# Substitutions in a Minibinder Against a Bifidobacteriaceae Transcriptional Repressor

The target is a transcriptional repressor from Bifidobacteriaceae, or possibly one domain of it: MAERKGNTTSPSNTSVGSSRTTAQKTAIHNQLRQTQDFISAQELHKQLQEQGIRIGLATVYRQLNALAASGHADTLRMGGEQLFRDCAERSPEHHHHLVCEQCGKTVDIEPPEEQWFTQVAQHHGFKVRTHVIEIFGICQECAQ

The starting binder has 86 residues: GLTPEERREYRRLLRMLRRLYRIMERLDPQLFRALAAAGGDAELKQAILEMFVEIIEPYIEFQEYLEKRIQELEEIARRRRRAARQ

Predicted starting complex, target first:
Amino acid sequence: MAERKGNTTSPSNTSVGSSRTTAQKTAIHNQLRQTQDFISAQELHKQLQEQGIRIGLATVYRQLNALAASGHADTLRMGGEQLFRDCAERSPEHHHHLVCEQCGKTVDIEPPEEQWFTQVAQHHGFKVRTHVIEIFGICQECAQ
Amino acid sequence: GLTPEERREYRRLLRMLRRLYRIMERLDPQLFRALAAAGGDAELKQAILEMFVEIIEPYIEFQEYLEKRIQELEEIARRRRRAARQ
């Protein structure tokens, strides 16, 4: 969190100021786009600090969750830690990942046939809105 | 511009927002101390991070409300200045 500065450093009624919240969202999303693999909030926070962008770690994590909830980021939990990646498609309908448990290499994979998801959901009285399949393994480079 | 009442509200909102930013900034070092104390326990670190986010969530919502209200007043002031020049 920034303690000394915010919108209050902008000139008064005529300023072309941006909200701190909007600026923080943009900075976090831009940094996430530059990272191709899944990354933790703590590592993203470190990268932002190295660029002179000061955003509190809890705020970074909250904004990453907001990006995931709006379909702009994928999220998964690996090794007890929640990780995030920019969602190239921006579609919340299906996200399927193959993830290396050792190096974090992530591959987007084609979904299974939609009919399987629909049939399972119908047997339980649900309508499918979206689905995620996460496959964890060890990539060829790490298996050596 | 803003009326005198609107200007008083604008200043009040800015003061509240500045104080809120200061409070939030003081939490970051405490979060890092807690994470350091967890050492290599990734699940504990994640739980600590999640707890801090839940603590700050209502403050973030209030921050967003304040920022939105401030922007509305700034836009009103801009619109009135443009109209006065017509």
């Amino acid at each position: 969190m920034a303690e000394r500065k915010g919108n209050t450093t902008s000139p008064s009624n005529t300023s072309v100021g941006s909200s701190r919240t909007t600026a923080q969202k943009t900075a976090i999303h831009n940094q996430l786009r530059q990272t191709q693999d899944f990354i933790s909030a703590q590592e993203l926070h470190k990268q932002l600090q190295e660029q002179g962008i000061r955003i509190g770690l809890a705020t970074v994590y909250r904004q990453l969750n907001a990006l995931a909830a709006s379909g702009h980021a994928d999220t998964l939990r690996m090794g007890g830690e929640q990780l995030f990646r920019d969602c190239a498609e921006r579609s919340p309908e299906h996200h399927h990942h193959l993830v290396c448990e050792q190096c974090g290499k992530t591959v987007d994979i084609e979904p299974p046939e939609e009919q399987w998801f629909t049939q399972v959901a119908q047997h339980h009285g649900f309508k499918v809105r979206t689905h995620v399949i996460e496959i964890f393994g060890i990539c060829q480079e790490c298996a050596q | 511009g803003l009326t005198p009442e609107e200007r008083r509200e604008y200043r009040r909102l800015l003061r509240m927002l500045r104080r809120l930013y200061r409070i939030m900034e003081r939490l970051d070092p405490q979060l890092f101390r807690a994470l350091a104390a967890a050492g290599g326990d990734a699940e504990l670190k994640q739980a600590i991070l999640e707890m801090f986010v839940e603590i700050i969530e209502p403050y973030i919502e209030f921050q967003e409300y304040l920022e939105k209200r401030i922007q509305e007043l700034e836009e009103i002031a801009r619109r009135r200045r443009r109209a006065a020049r017509q």

The binder's two helices meet a target site comprising a helical patch around L57, A58, Y61 and R62, neighbouring H45, R77 and Q82, and the segment S19 to T21. All structures are computed, and each effect comes from comparing modelled interfaces, not from measurement. Every design is made from the best so far, called the parent. Residues belong to the binder unless assigned to the target.

1. E25->T + Q63->D. E25 has no steady target contact, while Q63 hydrogen-bonds to target T21. One would expect this variant to bind far more weakly than the parent. No reliable pose emerges, so the contacts cannot explain the loss.

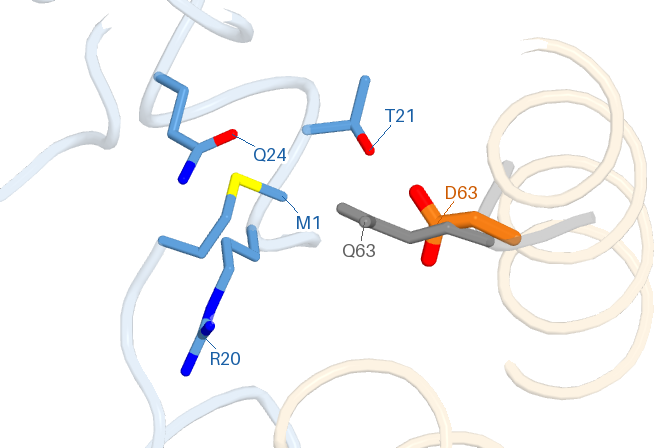
Q63->D near target R20, T21 and Q24, overlaid on the parent's pose, with the old side chain gray, the new orange and target residues blue. In every panel, a dashed line is a polar contact in that particular model; the discussion ignores those that don't recur across predictions.

2. E50->V + E67->M. E50 packs against and hydrogen-bonds to target Y61 and forms a salt bridge with target R77. E67 hydrogen-bonds to target T21 and the R20 and T21 backbone. With these substitutions, predicted binding weakens. The binder shifts, V50 keeps only the packing, and M67 finds no steady partner, probably because methionine cannot replace a carboxylate's hydrogen bonds.

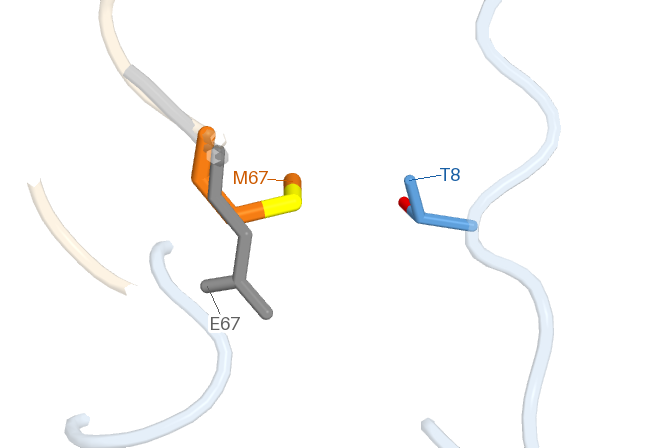
E67->M near target T8, with the parent overlaid on the new pose.

3. R22->Q + E67->R. R22 makes no steady contact, whereas E67 holds the target's S19 to T21 segment. The modelled hold on the target is looser. R67 only grazes target S18 and R20, the pose moves, and Q63 loses its hydrogen bond. Arginine, a donor, is probably ill suited to backbone groups that call for an acceptor.

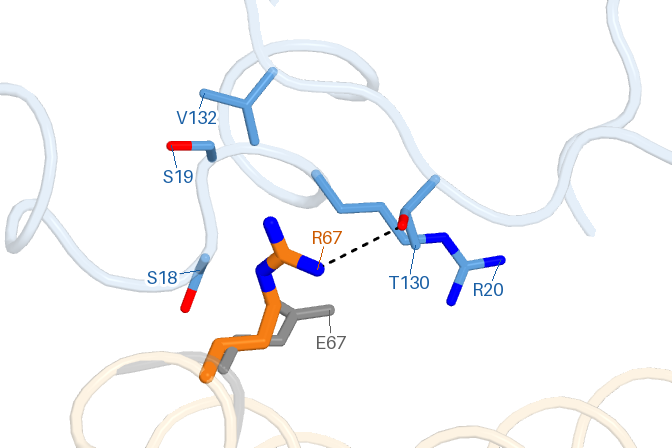
E67->R near target S18, S19 and R20, with the parent overlaid on the new pose.

4. Y21->W + M24->W. Y21 lies against target R20, and M24 has no steady contact. Predicted recognition is poorer than in the parent. W21 still meets target R20, W24 gains nothing, and the binder shifts, perhaps to accommodate the bulky rings.

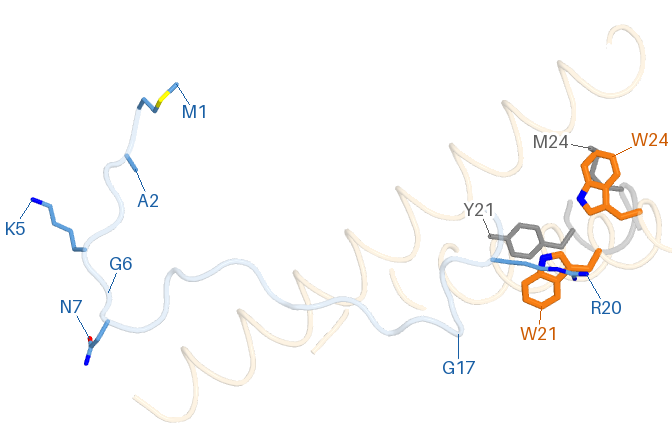
Y21->W + M24->W near target G17 and R20.

5. D28->Q + E64->T. D28 packs against target G56 and hydrogen-bonds to the L57 backbone, while E64 rests on target T21. Computed affinity declines. Q28 keeps the aspartate's contacts and adds a hydrogen bond to target H45, but T64 scarcely reaches target T21. Either lost negative charge or the shorter reach at 64 may outweigh the new bond.

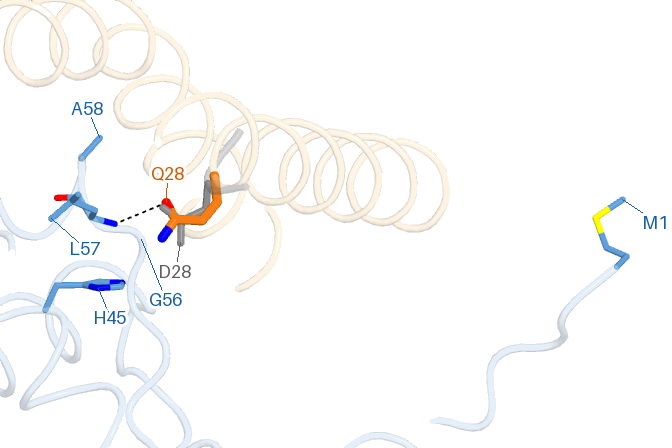
D28->Q beside target H45, G56 and L57.

6. E67->L + R81->E. E67 bonds to target R20 and T21, while R81 has no steady contact. Introducing this pair is predicted to lower binding. L67 settles against target G17 and S18, and E81 brushes target S10. Nonpolar packing again seems a poor exchange for the hydrogen bonds at 67.

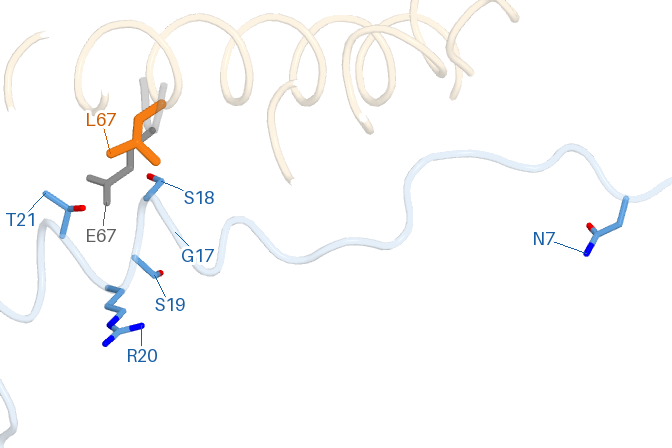
E67->L near target G17 through T21.

7. V53->A + E61->D. V53, on the second helix, packs against target A58, Y61 and R62, and E61 has no steady partner. One would expect this variant to bind more tightly, and it becomes the parent. A53 touches only target Y61, while D61 forms a salt bridge with target R62. I60 gains packing on target T59, and E64 a salt bridge with target K25. The smaller alanine may let the helix settle closer, although the two effects cannot be separated.

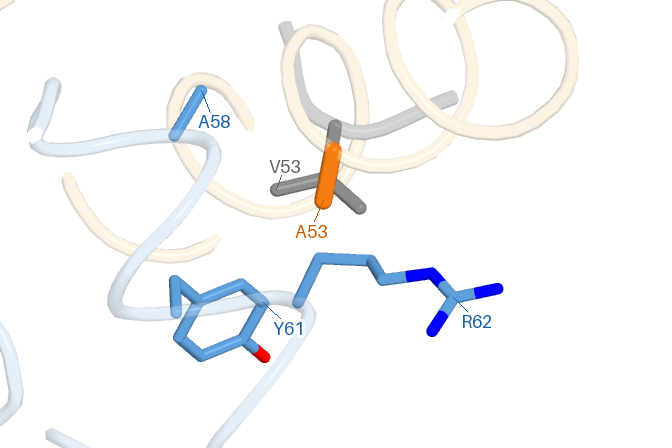
V53->A facing target A58, Y61 and R62.

8. I60->E + E67->Q. I60 packs against target T59 and R62, and E67 now also hydrogen-bonds to target S19. With these substitutions, predicted binding holds about steady, and the parent stays. E60 hydrogen-bonds to target T59 and pairs with target R62. Q67 keeps a hydrogen bond to target T21 but loses those to the backbone, and E64 loses its salt bridge. Gains and losses may cancel.

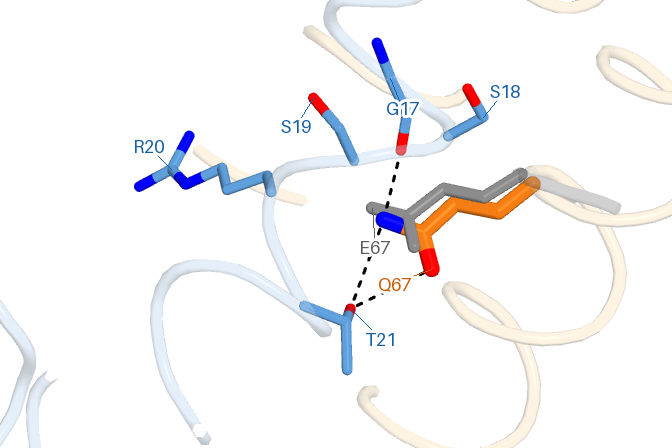
E67->Q beside target S18 through T21.

9. D28->E + Q71->M. D28 meets target G56 and the L57 backbone, while Q71 skims target G17 and S19. The modelled hold is neither clearly tighter nor looser, so neither substitution is kept. E28 reproduces the aspartate's contacts, suggesting that either acid fits. M71 packs against target S18 and S19 without evident benefit.

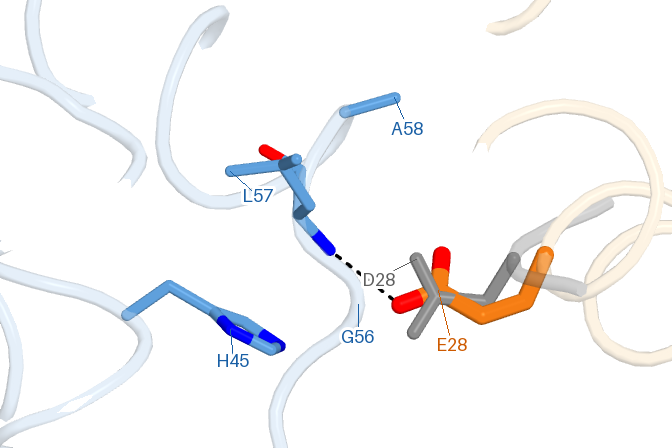
D28->E beside target G56 and L57.

10. L31->R + I56->E. L31 packs against target L57 and A58, and I56 against target A58. Predicted recognition is far poorer than in the parent. The model cannot place the binder reliably. Putting charges against this nonpolar patch is a plausible cause, since burying them strips away their water.

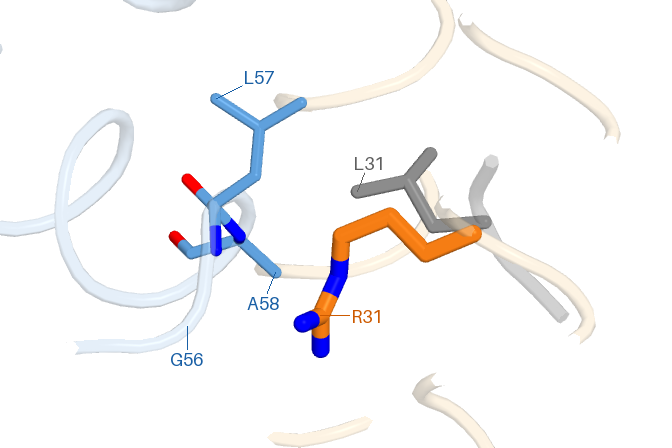
L31->R near target L57 and A58, overlaid on the parent's pose.

11. D28->H + E64->Q. D28 bonds to the target's L57 backbone, and E64 touches target T21 and pairs with K25. Computed affinity falls sharply, leaving no dependable pose to inspect. As in design 5, both acids are removed together, so either could be the important one.

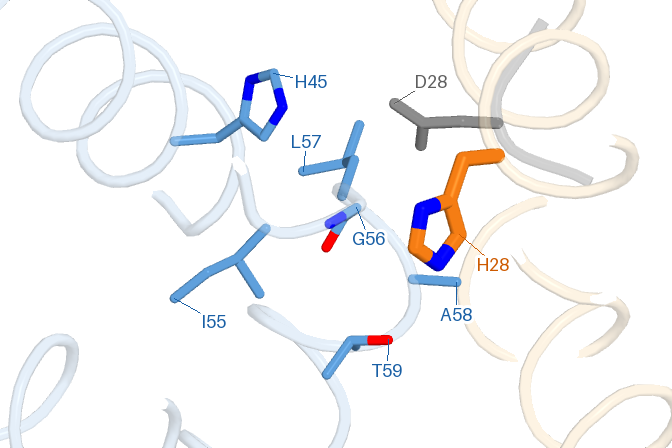
D28->H near target H45, G56 and L57, overlaid on the parent's pose.

12. I56->L + E74->L. I56 rests on target A58, and E74 has no steady contact. Introducing these leucines is predicted to lower binding. L74 also lacks a partner, while L56 reaches target A58 and T59, and I60 loses its packing on target T59. Leucine's different branching may crowd its neighbour.

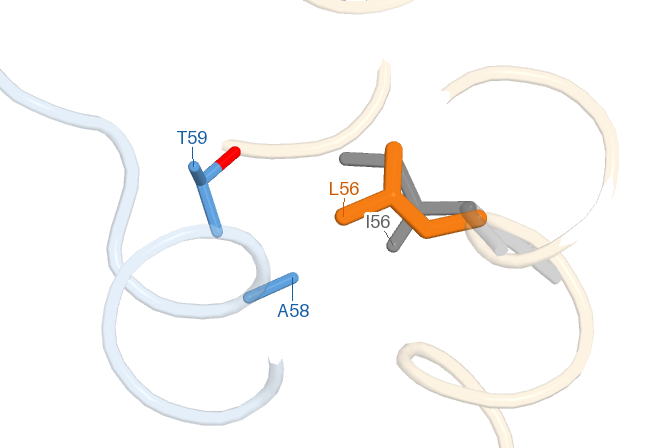
I56->L beside target A58 and T59.

13. L49->M + E50->Y. L49 packs against target L57 and Y61, while E50 touches target Y61 and pairs with R77. One would expect this variant to bind about as tightly as the parent, which is retained. M49 preserves the packing, and Y50 only grazes target Y61. The lost salt bridge therefore seems dispensable here, which points toward position 67 as the cause in design 2.

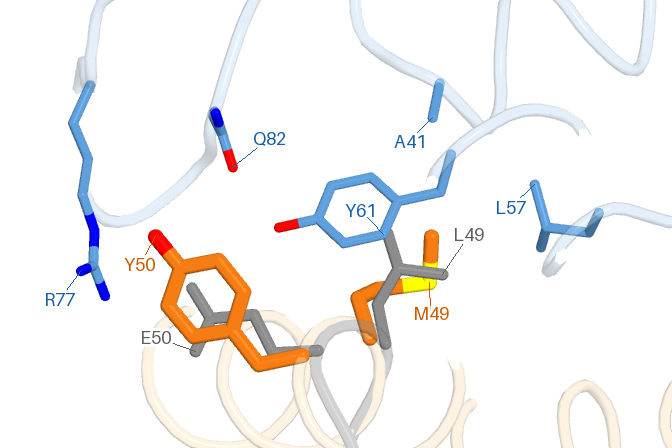
L49->M + E50->Y near target L57, Y61 and R77.

14. D28->E + E57->S. D28 contacts target G56 and the L57 backbone, while E57 by now hardly touches target R62. With these substitutions, predicted binding improves, and both are carried forward. E28 keeps the same contacts, and S57 hydrogen-bonds to target R62. Serine may fit better beside an arginine already paired with D61. The even result of design 9 hints that S57 is responsible, but no design isolates it.

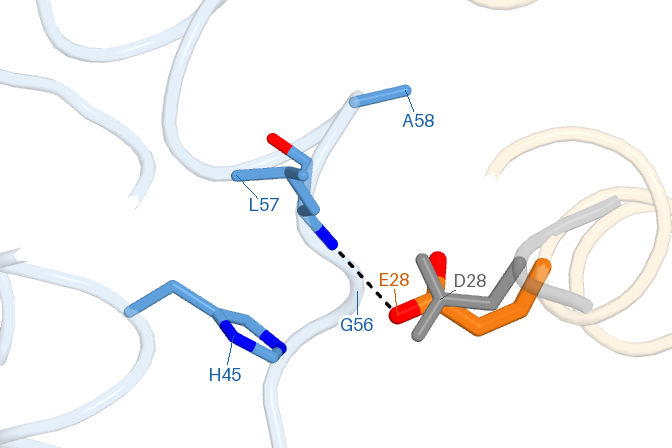
D28->E near target H45, G56 and L57.

15. Y21->L + A36->E. Y21 packs against target R20, and A36 has no steady contact. The modelled hold is essentially unchanged, and the parent stays. L21 still meets target R20, so an aromatic ring appears unnecessary. E36 finds no partner, and Q63 loses its bond to target T21 at no apparent cost.

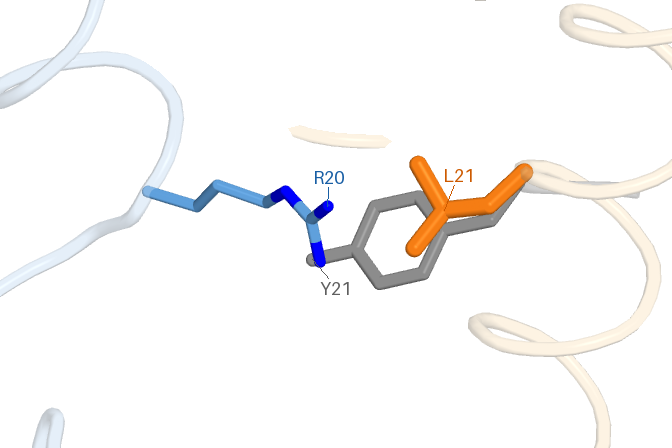
Y21->L beside target R20.

16. L49->I + Q71->M. L49 lies against target L57 and Y61, while Q71 brushes target S18 and S19. Predicted recognition roughly equals that of the parent, which is retained. I49 keeps the packing and adds target Q42, and M71 rests on target S19. Position 49 seems to accept various medium-sized nonpolar side chains.

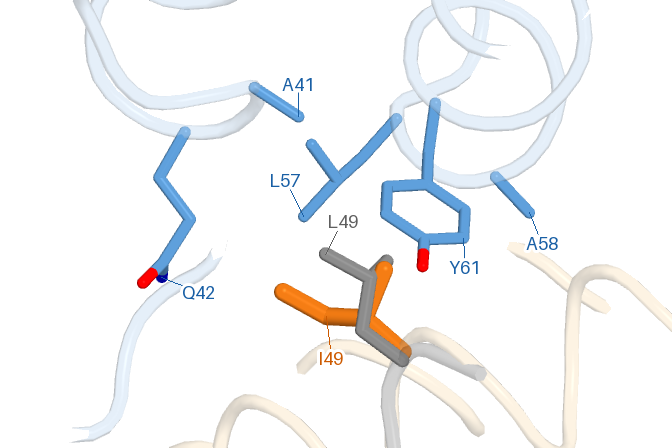
L49->I among target Q42, L57 and Y61.

17. E28->S + L31->I. E28 holds target G56 and the L57 backbone, and L31 covers target L57 and A58. Computed affinity drops far below the parent's. S28 has no steady contact, and I31 barely reaches target A58. Serine is probably too short, and isoleucine branches too near the backbone to extend as leucine does.

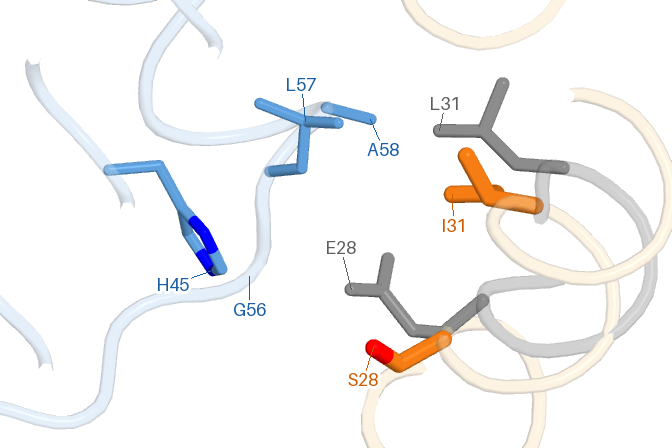
E28->S + L31->I near target G56, L57 and A58.

18. L49->Y + E67->Q. L49 packs against target L57 and Y61, and E67 bonds along target S19 to T21. Introducing this pair is predicted to lower binding greatly. Y49 keeps the packing and hydrogen-bonds to target Q42, but the binder shifts, E50 leaves target Y61, and Q67 bonds only to target T21. Since Q67 was tolerated in design 8, tyrosine's bulk is suspect, although E60 may have compensated there.

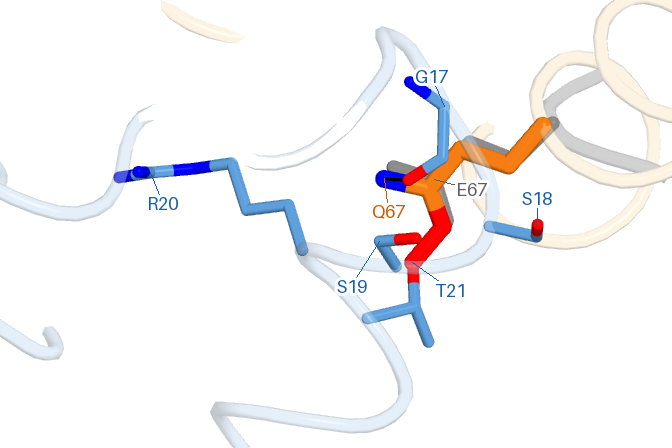
E67->Q near target S19, R20 and T21.

19. L31->I + Q63->M. L31 packs against target L57 and A58, and Q63 hydrogen-bonds to target T21. One would expect this variant to bind more weakly than the parent. I31 only grazes target A58, and M63 only grazes target T21. Because the bond from 63 seemed expendable in design 15, lost packing at 31 is the likelier cause.

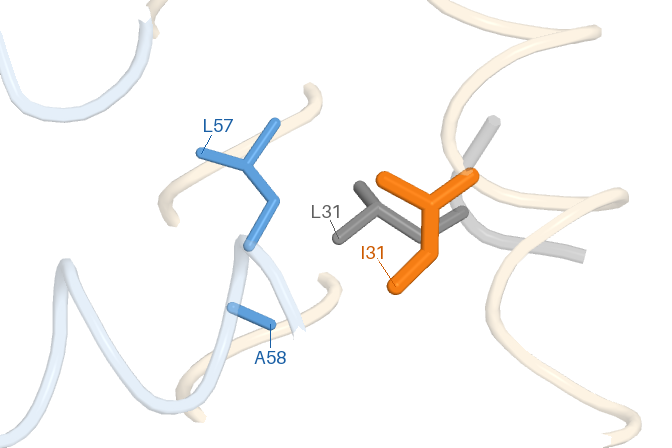
L31->I beside target L57 and A58.

Design 14 is the best overall. It carries D28->E + V53->A + E57->S + E61->D, has a confidently modelled interface, and is predicted to bind far better than the starting binder.

Its sequence is: GLTPEERREYRRLLRMLRRLYRIMERLEPQLFRALAAAGGDAELKQAILEMFAEIISPYIDFQEYLEKRIQELEEIARRRRRAARQ

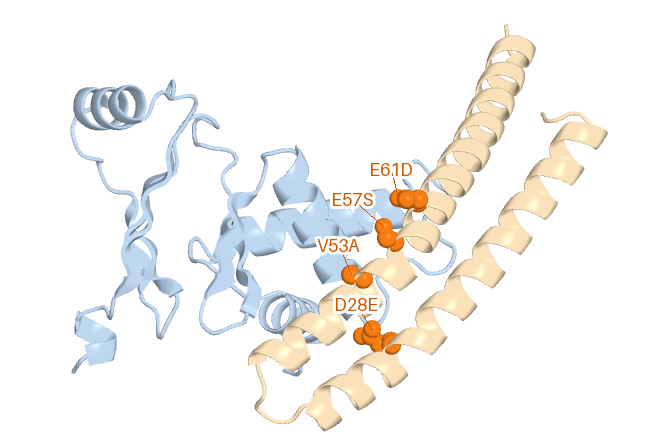
The final complex, with the target pale blue, the binder pale orange and side chains that differ from the start shown as orange spheres.

Although the substitutions all came in pairs, the predictions favor a consistent pattern. Target L57, A58 and Y61 want close nonpolar packing: leucine at binder position 31, isoleucine at 56, a medium-sized side chain at 49, and the small A53, alongside the untested F32. Around this core, the predictions favor an acid at 28 for the target's L57 backbone, S57 and D61 for target R62, E64 near target T21 and K25, and glutamate at 67 for target S19 to T21. Positions 21, 50, 60 and 71 appear more tolerant. The predictions argue against charges on the nonpolar patch, isoleucine at 31, bulky rings at 49 or at 21 and 24 together, loss of the acid at 28, and nonpolar or positive side chains at 67.